Tuning an antibody against an ACT domain

The target is an ACT domain-containing protein from Spirosomataceae, possibly a single domain of it: MYEQPQPDLPTLPSWQTVFQITGFDRLNFVGDVTNAIPQDEHCRILNLSFEADGVRAFGHLTVQTNDQQHFLLITRRLQSVKGLVSITQIN

The starting binder is an antibody Fv: VH: QVQLQQSGPELVRPGVSVKISCKGSGYDFNKALIHWVKQSHAKSLEWIGVFNVKNGVTNYNQKFKGRATMTVDKSSSTAYMELARLTSEDSAIYYCARDPVEKSPGEDTFYWGQGTSVTVSS VL: DIVLTQSPASLAVSLGQRATISCRASESLSGKSLNFVNWFQQKPGQPPKLLISAASNLASGVPARFIGSGSGTDFSLNIHPVEEDDTAMYFCQQDAGLLLTFGGGTKLEIK

Predicted complex (target, then binder):
Amino acid sequence: MYEQPQPDLPTLPSWQTVFQITGFDRLNFVGDVTNAIPQDEHCRILNLSFEADGVRAFGHLTVQTNDQQHFLLITRRLQSVKGLVSITQIN
Amino acid sequence: QVQLQQSGPELVRPGVSVKISCKGSGYDFNKALIHWVKQSHAKSLEWIGVFNVKNGVTNYNQKFKGRATMTVDKSSSTAYMELARLTSEDSAIYYCARDPVEKSPGEDTFYWGQGTSVTVSS
Amino acid sequence: DIVLTQSPASLAVSLGQRATISCRASESLSGKSLNFVNWFQQKPGQPPKLLISAASNLASGVPARFIGSGSGTDFSLNIHPVEEDDTAMYFCQQDAGLLLTFGGGTKLEIK
Repeated sequence: MYEQPQPDLPTLPSWQTVFQITGFDRLNFVGDVTNAIPQDEHCRILNLSFEADGVRAFGHLTVQTNDQQHFLLITRRLQSVKGLVSITQIN
Repeated sequence: QVQLQQSGPELVRPGVSVKISCKGSGYDFNKALIHWVKQSHAKSLEWIGVFNVKNGVTNYNQKFKGRATMTVDKSSSTAYMELARLTSEDSAIYYCARDPVEKSPGEDTFYWGQGTSVTVSS
Repeated sequence: DIVLTQSPASLAVSLGQRATISCRASESLSGKSLNFVNWFQQKPGQPPKLLISAASNLASGVPARFIGSGSGTDFSLNIHPVEEDDTAMYFCQQDAGLLLTFGGGTKLEIK
């Protein structure tokens, strides 16, 4: 039985970042992009949308993290994907 | 072209602080990650931390947390690292390095400054 | 902390021959298809310069005679043929974890 109101707890910081990504159209390029994102309680892929035209792959990746250190890790890892041409943070 | 120009050599006494500057040009400073790295006289490299200029987020090596403070001045495109309570073990060359949040086609993204020598003498 | 152990600590190689530098990690630096290892060159009196990212991706402007390879805990940098301008310290560095760490360095001299 609650006898008194529960205090409001601070919400953990949550960062949502949208990356526009261009790379060479190669086997596993999109897979390698997703593999740069840790799959754990700190990081979540919210949206992934990529197209390819036989030369280039283009798309958007939206990532949510619950701490900024994982955001920094993701940015370093994404830059290491083979065949990457450009990354732009839209937001 | 990307350039990182660091402040000049420092000769200081134990127990004081030093603040090293790192002025960037040739890239969008607001989209940079600025790393700080210590190189001791034994040539070993230690990462001090990283500052995300766009959103102000930092990550420090625990060894330096509480003594190292990273800041930026966006208007002058300059990053700073202040190291407090210096001892002789802090005598080293300190580098800043730029690592972009974004990448442009054909651009090499990881550049180091020339280094700042800090000598702590009694 | 992820410890990177480089070997040898120094080597001398004849002009035109092969230099091989090893980097061994205390835990895996691989995530499925990615390897989170970088190689840096530091010539005397200069700051470090990126040579190789993601274990095998050649940085812009770096000659193709620099070849990075490996996976898991074992990585290497091969230089073939070595040239006089290759006299430098070489460092591996990992960005698999939140704390970035470097190998202890390898000094390369050309005989």

The site spans a helical stretch from Q68 to S80, a second helical patch around D32, N35 and A36, and a strand from V85 to Q89. Antibody residues carry VH or VL, and residues without a chain label belong to the target. Numbering is sequential along each chain and follows no antibody scheme.

Nothing here is measured: the structures are predicted, and every verdict on binding reflects how a model rates the interface. Each variant is built on the current lead, the best design so far, and compared with it.

1. Problem: What does VH V101L do in CDR-H3? Solution: It is computed to be favorable and becomes the current lead. Valine only grazes T75, Q79, I87 and Q89. Leucine's touch is just as light, but it reaches F71 in place of I87, and neighboring VH E102 now rests against Q89. The longer hydrophobic side chain may fit better between helix and strand.

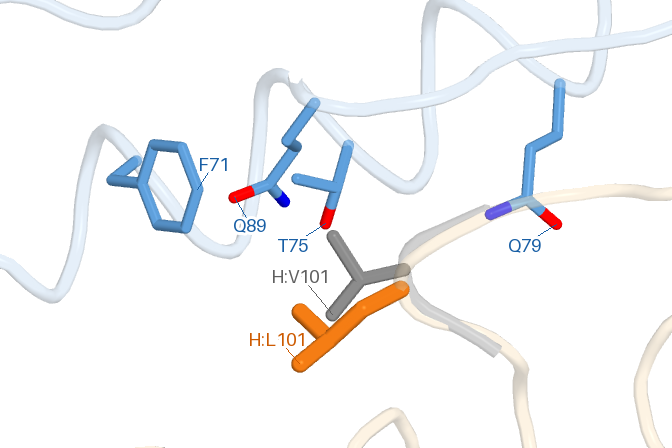
VH V101L near F71, T75, Q79 and Q89, with the old side chain gray, the new one orange and target residues blue. Throughout, dashed lines are the polar contacts of just the one model drawn; the description keeps to bonds found in a majority of the models.

2. Problem: How does VL A54S+A96Y+L98R fare? Solution: It ranks lower. VL S54 trades packing against S80 for a hydrogen bond to its backbone, and VL Y96 keeps the backbone bond to R77. VL R98 retains leucine's contacts with Q69, H70 and L73, adding a salt bridge to D67 and a hydrogen bond to Q69. Elsewhere, VL S33 loses its bond to N35. New polar bonds may not repay the cost of shedding water, though no single swap can be blamed.

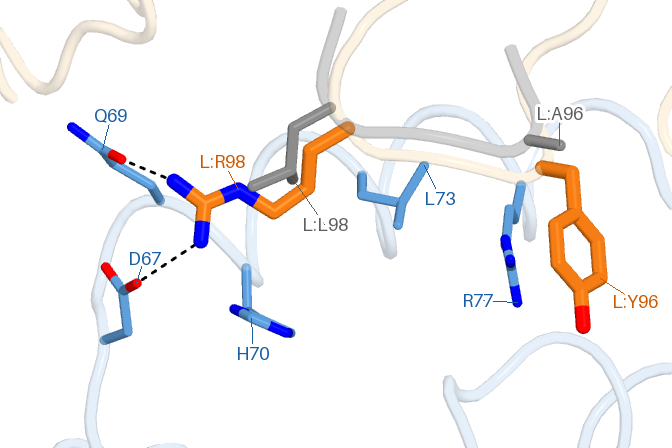
VL L98R and VL A96Y with D67, Q69, H70, L73 and R77.

3. Problem: What about VH D99Y with VL K32N+G97L? Solution: The variant ranks far worse, and the model cannot place it reliably. In the lead, VH D99 forms a salt bridge with R76, VL K32 lies against N35, and VL G97 skims L73. Losing the charge pair is one plausible cause, and crowding where glycine sat is another.

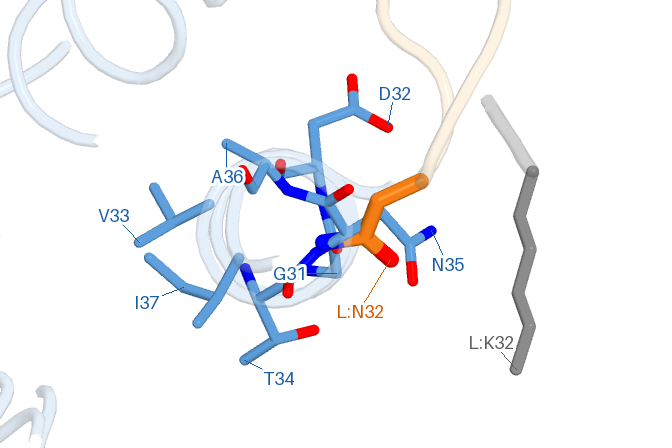
VL K32N, with the variant laid onto the earlier pose, beside target residues G31 through I37.

4. Problem: What happens with VH F110E and VL S33Q? Solution: The pair is computed to be strongly unfavorable, leaving no trustworthy pose. VH F110 had rested against R76, and VL S33 had hydrogen-bonded to D32 and N35. Glutamate looks like a natural partner for arginine, but VH D99 and VL D95 already pair with R76, so an aromatic surface may serve better than another acid.

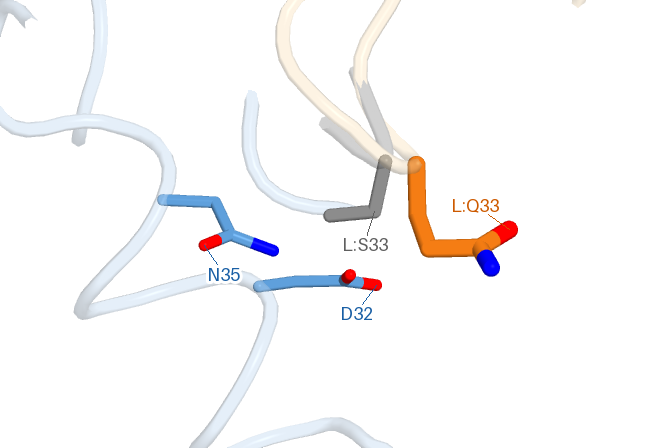
VL S33Q beside D32 and N35.

5. Problem: Where do VH S104D and VL S33Y take the design? Solution: It ranks worse. VH position 104 stays peripheral, brushing S86 as well as V85. Tyrosine at VL 33 leans on D32 but gives up serine's hydrogen bonds to D32 and N35, a loss that a new bond from VL Q93 to R76 may not offset.

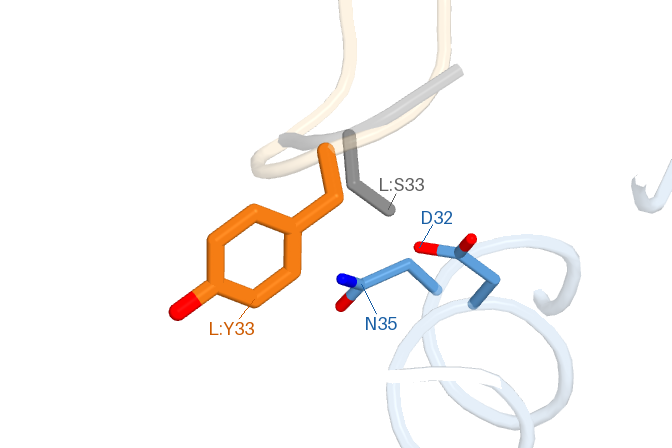
VL S33Y beside D32 and N35.

6. Problem: How do two isoleucines, VH P100I+S104I, sit in CDR-H3? Solution: This variant ranks below the lead. Both positions behave as before, with a backbone bond to Q79 and a faint touch on V85. Packing is gained elsewhere, but the VL D95 salt bridge to R76 and the VL S33 bond to N35 disappear. Removing proline's constraint may alter the loop enough to disturb them.

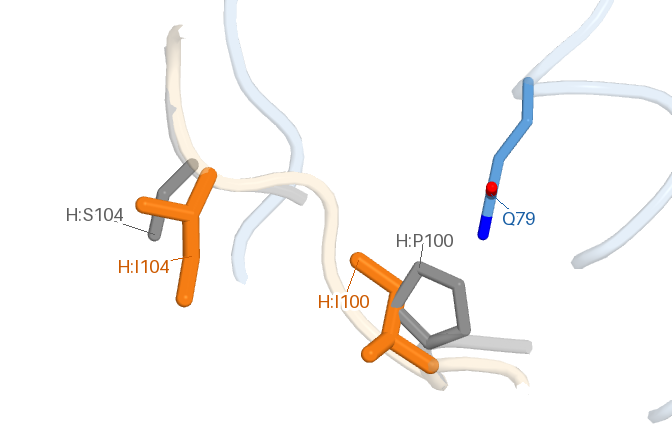
VH P100I and VH S104I with Q79.

7. Problem: What comes of VH L33F with VL L34S+F36G? Solution: The variant ranks much lower and has no dependable pose. VH L33 had only grazed L72 and T75, whereas VL L34 had covered D32, A36 and V81, and VL F36 had pressed against R77. Stripping two hydrophobic side chains from CDR-L1 is a plausible cause, though this variant cannot separate the swaps.

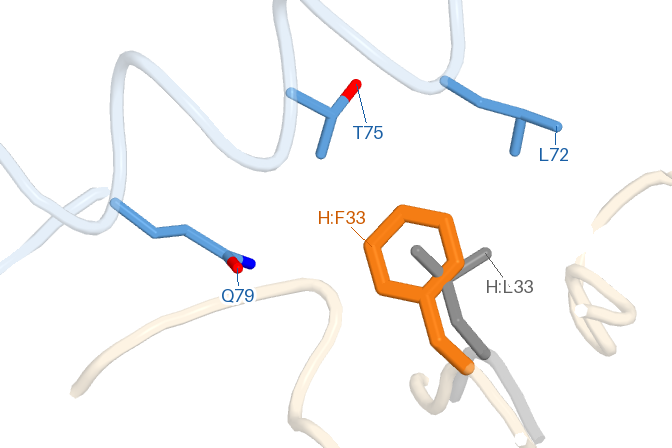
VH L33F near L72, T75 and Q79.

8. Problem: What is the effect of VH D99S with VL D95L+L98M? Solution: It is computed to be unfavorable, and the antibody docks differently. Both salt bridges to R76 are gone. VH S99 now meets N91, VL L95 lies along Q89 to N91, and VL position 98 leaves Q69, H70 and L73 for W15. The two acids may help hold the original orientation.

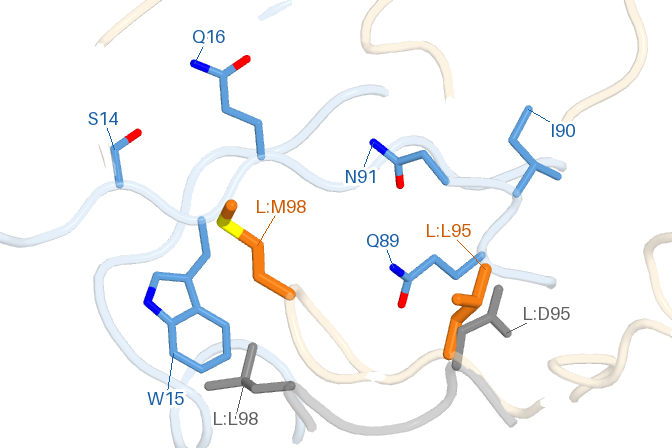
VL L98M and VL D95L, with the old binder laid onto the new pose, near S14 to Q16 and Q89 to N91.

9. Problem: How does VH L33F+T109P compare? Solution: It ranks far higher and takes over as the current lead. Where leucine skimmed L72 and T75, phenylalanine settles against both and reaches F71. VH position 109 shifts from Q79 to R76, and VH L101 gains a backbone bond to Q89. The ring probably covers this hydrophobic patch more fully, while proline may stiffen CDR-H3, so the credit stays with the pair. The result also points to the VL swaps as the trouble in variant 7.

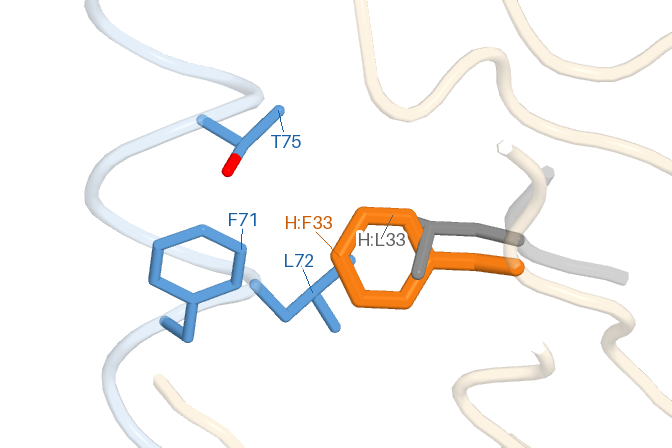
VH L33F with F71, L72 and T75.

10. Problem: What follows from VH D99G and VL F36I? Solution: A large drop in rank. VH D99 only brushes L72 and R76 in this lead, and glycine makes no lasting contact. Isoleucine still meets R77, as phenylalanine did, but VH F33 slips off F71 and VH H35 off L72. These local changes seem modest for such a fall, so loop shape may be involved.

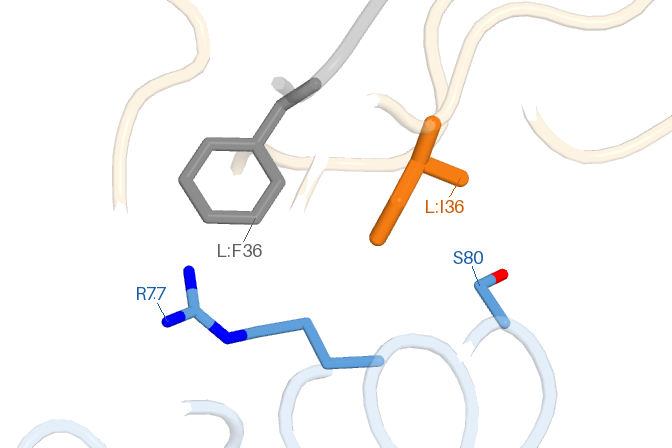
VL F36I near R77 and S80.

11. Problem: What does VL F36R+L98Q do? Solution: It ranks far below the lead, and the model settles on no convincing complex. Arginine replaces a ring that lay against R77, potentially setting two positive charges together. Glutamine replaces a leucine that covered Q69, H70 and L73. Either loss of nonpolar surface could contribute.

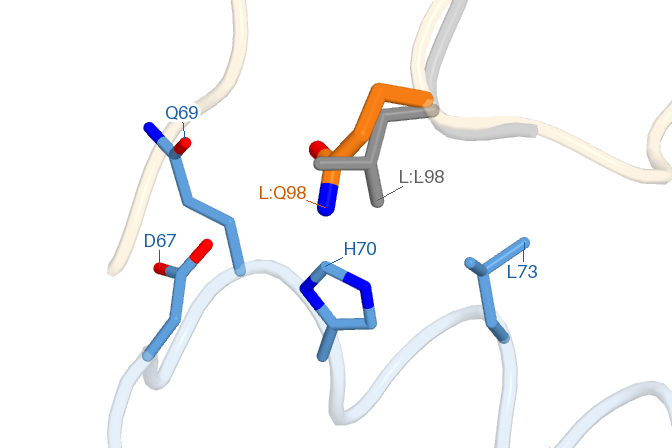
VL L98Q, with the variant laid onto the earlier pose, near D67, Q69, H70 and L73.

12. Problem: How about VH P100R+L101F with VL F36I? Solution: The combination is computed to be highly unfavorable, and the pose shifts. VH R100 keeps the backbone bond to Q79. VH F101 adds T75 to its packing partners, F71 and Q89, but its backbone bond moves from Q89 to Q79. VL position 36 slides from R77 to R76, and VH F33 loses T75. Bulkier CDR-H3 residues may displace the antibody, although VL F36I is also shared with variant 10.

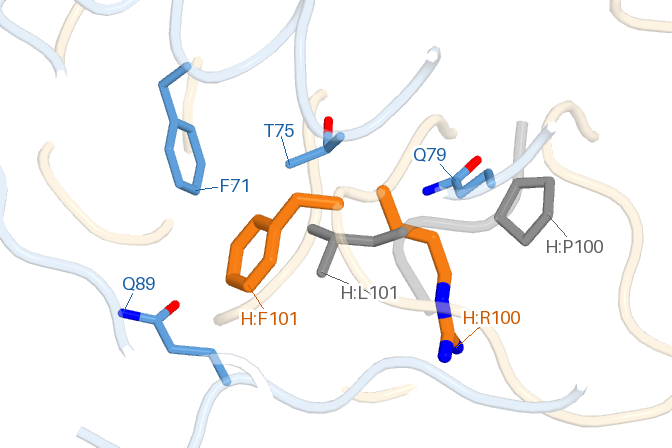
VH L101F and VH P100R with F71, T75, Q79 and Q89.

13. Problem: Where does VH V57K with VL N35H land? Solution: It ranks much worse. Valine in CDR-H2 touches Q68 and Q69, while lysine keeps only Q68, and neighboring VH T58 loses its backbone bond to Q69. VL position 35 has no persistent target contact in either form, which makes the long, charged lysine the likelier cause.

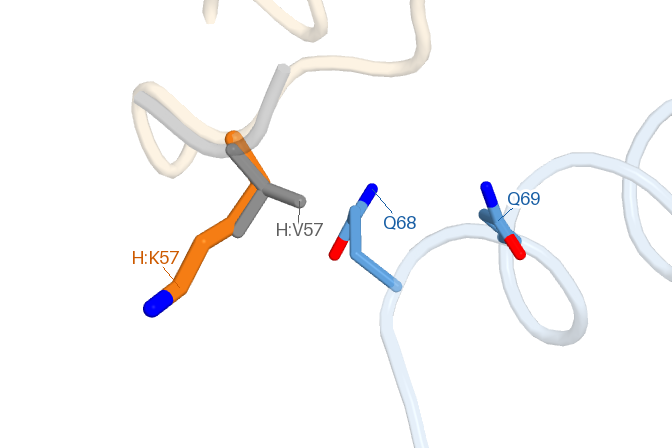
VH V57K beside Q68 and Q69.

14. Problem: What do two aspartates, VH E102D and VL N57D, bring? Solution: They are computed to be strongly unfavorable. VH D102 preserves the contact with T88 and the bond to the Q89 backbone. VL D57 forms a salt bridge with K82 but surrenders asparagine's hydrogen bonds to K82 and the S80 backbone. Aspartate lacks an amide donor, which may matter here. VH K54 also loses its bond to Q89.

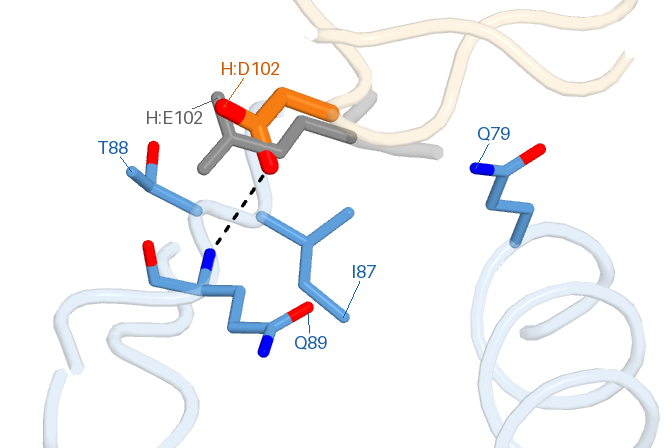
VH E102D near Q79, I87, T88 and Q89.

15. Problem: What happens when CDR-L1 takes VL G31S+S33R+L34V? Solution: The variant ranks better and is the new current lead. Glycine had no stable contact, but VL S31 rests against N35 and hydrogen-bonds to its backbone. VL R33 turns a glancing contact into a salt bridge with D32 and also meets N28. VL position 34 moves from A36, R77 and S80 to D32, S80 and V81. Together these gains apparently outweigh lost contacts such as VH F33 with F71.

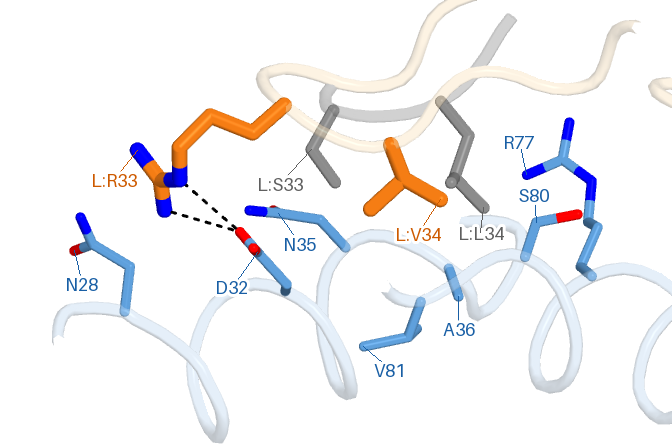
VL L34V and VL S33R with N28, D32, N35, A36, R77, S80 and V81.

16. Problem: What does a larger ring, VL F36W, change? Solution: This lone swap ranks far lower. Tryptophan keeps R77 but exchanges S80 for A36, and VL S31 loses its hold on N35. VH F33 regains F71, without rescuing the variant. The extra bulk may push CDR-L1 out of position. Since every variant replacing VL F36 ranks much worse, phenylalanine's particular size and shape seem to suit this spot.

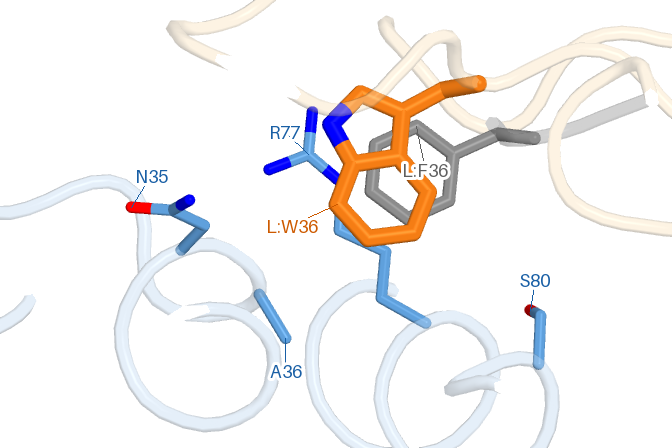
VL F36W among N35, A36, R77 and S80.

17. Problem: How does VL N57Y fare in CDR-L2? Solution: It is computed to be unfavorable. Asparagine only skims K82 in this lead, and tyrosine finds no regular partner. Farther away, VH D99 loses packing with R76, and VH K103 with Q79 and V85. The effect may be indirect, as the local contacts explain little.

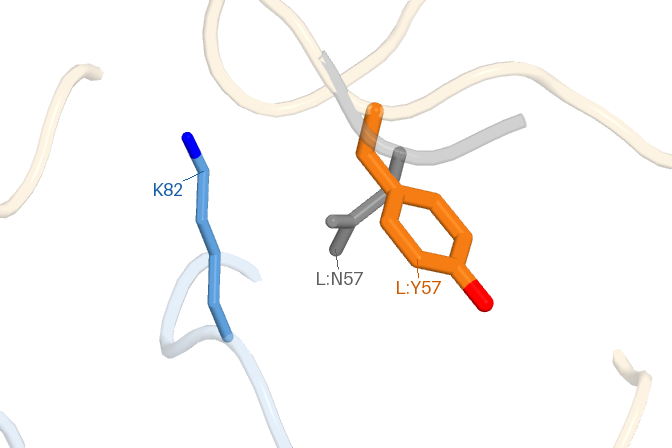
VL N57Y near K82.

18. Problem: What does VL N35H do alone? Solution: It ranks about the same, and the lead stays. Both side chains make only a faint contact with S80. Although the background has changed, this supports VH V57K as the main liability in variant 13.

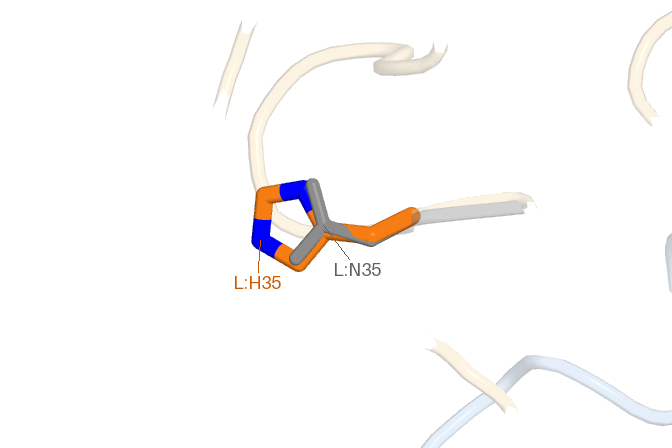
VL N35H, with no target residue close enough to draw.

The best design is variant 15, which carries VH L33F+V101L+T109P and VL G31S+S33R+L34V. It ranks far better than the start, and its interface is predicted with confidence.

The final sequence: VH: QVQLQQSGPELVRPGVSVKISCKGSGYDFNKAFIHWVKQSHAKSLEWIGVFNVKNGVTNYNQKFKGRATMTVDKSSSTAYMELARLTSEDSAIYYCARDPLEKSPGEDPFYWGQGTSVTVSS VL: DIVLTQSPASLAVSLGQRATISCRASESLSSKRVNFVNWFQQKPGQPPKLLISAASNLASGVPARFIGSGSGTDFSLNIHPVEEDDTAMYFCQQDAGLLLTFGGGTKLEIK

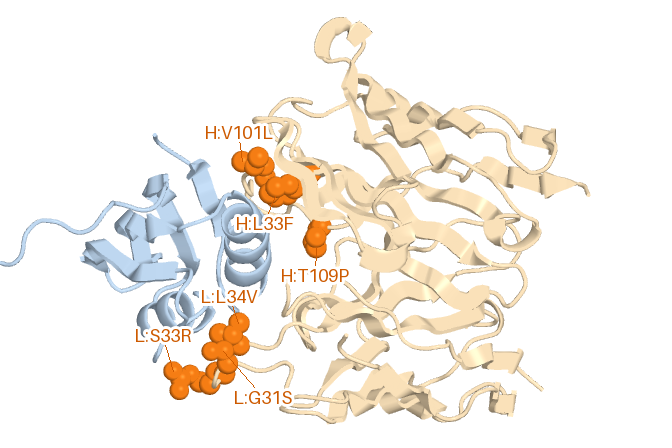
The whole final complex, with the target pale blue, the binder pale orange and side chains that differ from the start as orange spheres.

So what does this target want? Along the main helix, the predictions favor hydrophobic cover: phenylalanine at VH 33 over L72 and T75, leucine at VH 101 against F71, and leucine at VL 98 over Q69, H70 and L73. They favor two acids around R76, VH D99 and VL D95, with aromatic VH F110 alongside, and phenylalanine at VL 36 against R77 and S80.

At the second helical patch, the favored set is a small hydrogen-bonding residue at VL 31 for N35, arginine at VL 33 for D32, and a compact hydrophobe at VL 34. CDR-H3 holds the strand through VH E102 and VH K103, which bond to the backbone of Q89 and I87, and the best design has prolines at VH 100 and 109. Many of these preferences come from grouped swaps, so they are firmer as combinations than one by one.

The predictions argue against removing the acids at R76, replacing VL F36 or VL N57, and putting lysine at VH 57. They also caution against judging a swap by one new salt bridge, since those to D67 and K82 both appear in variants that rank lower.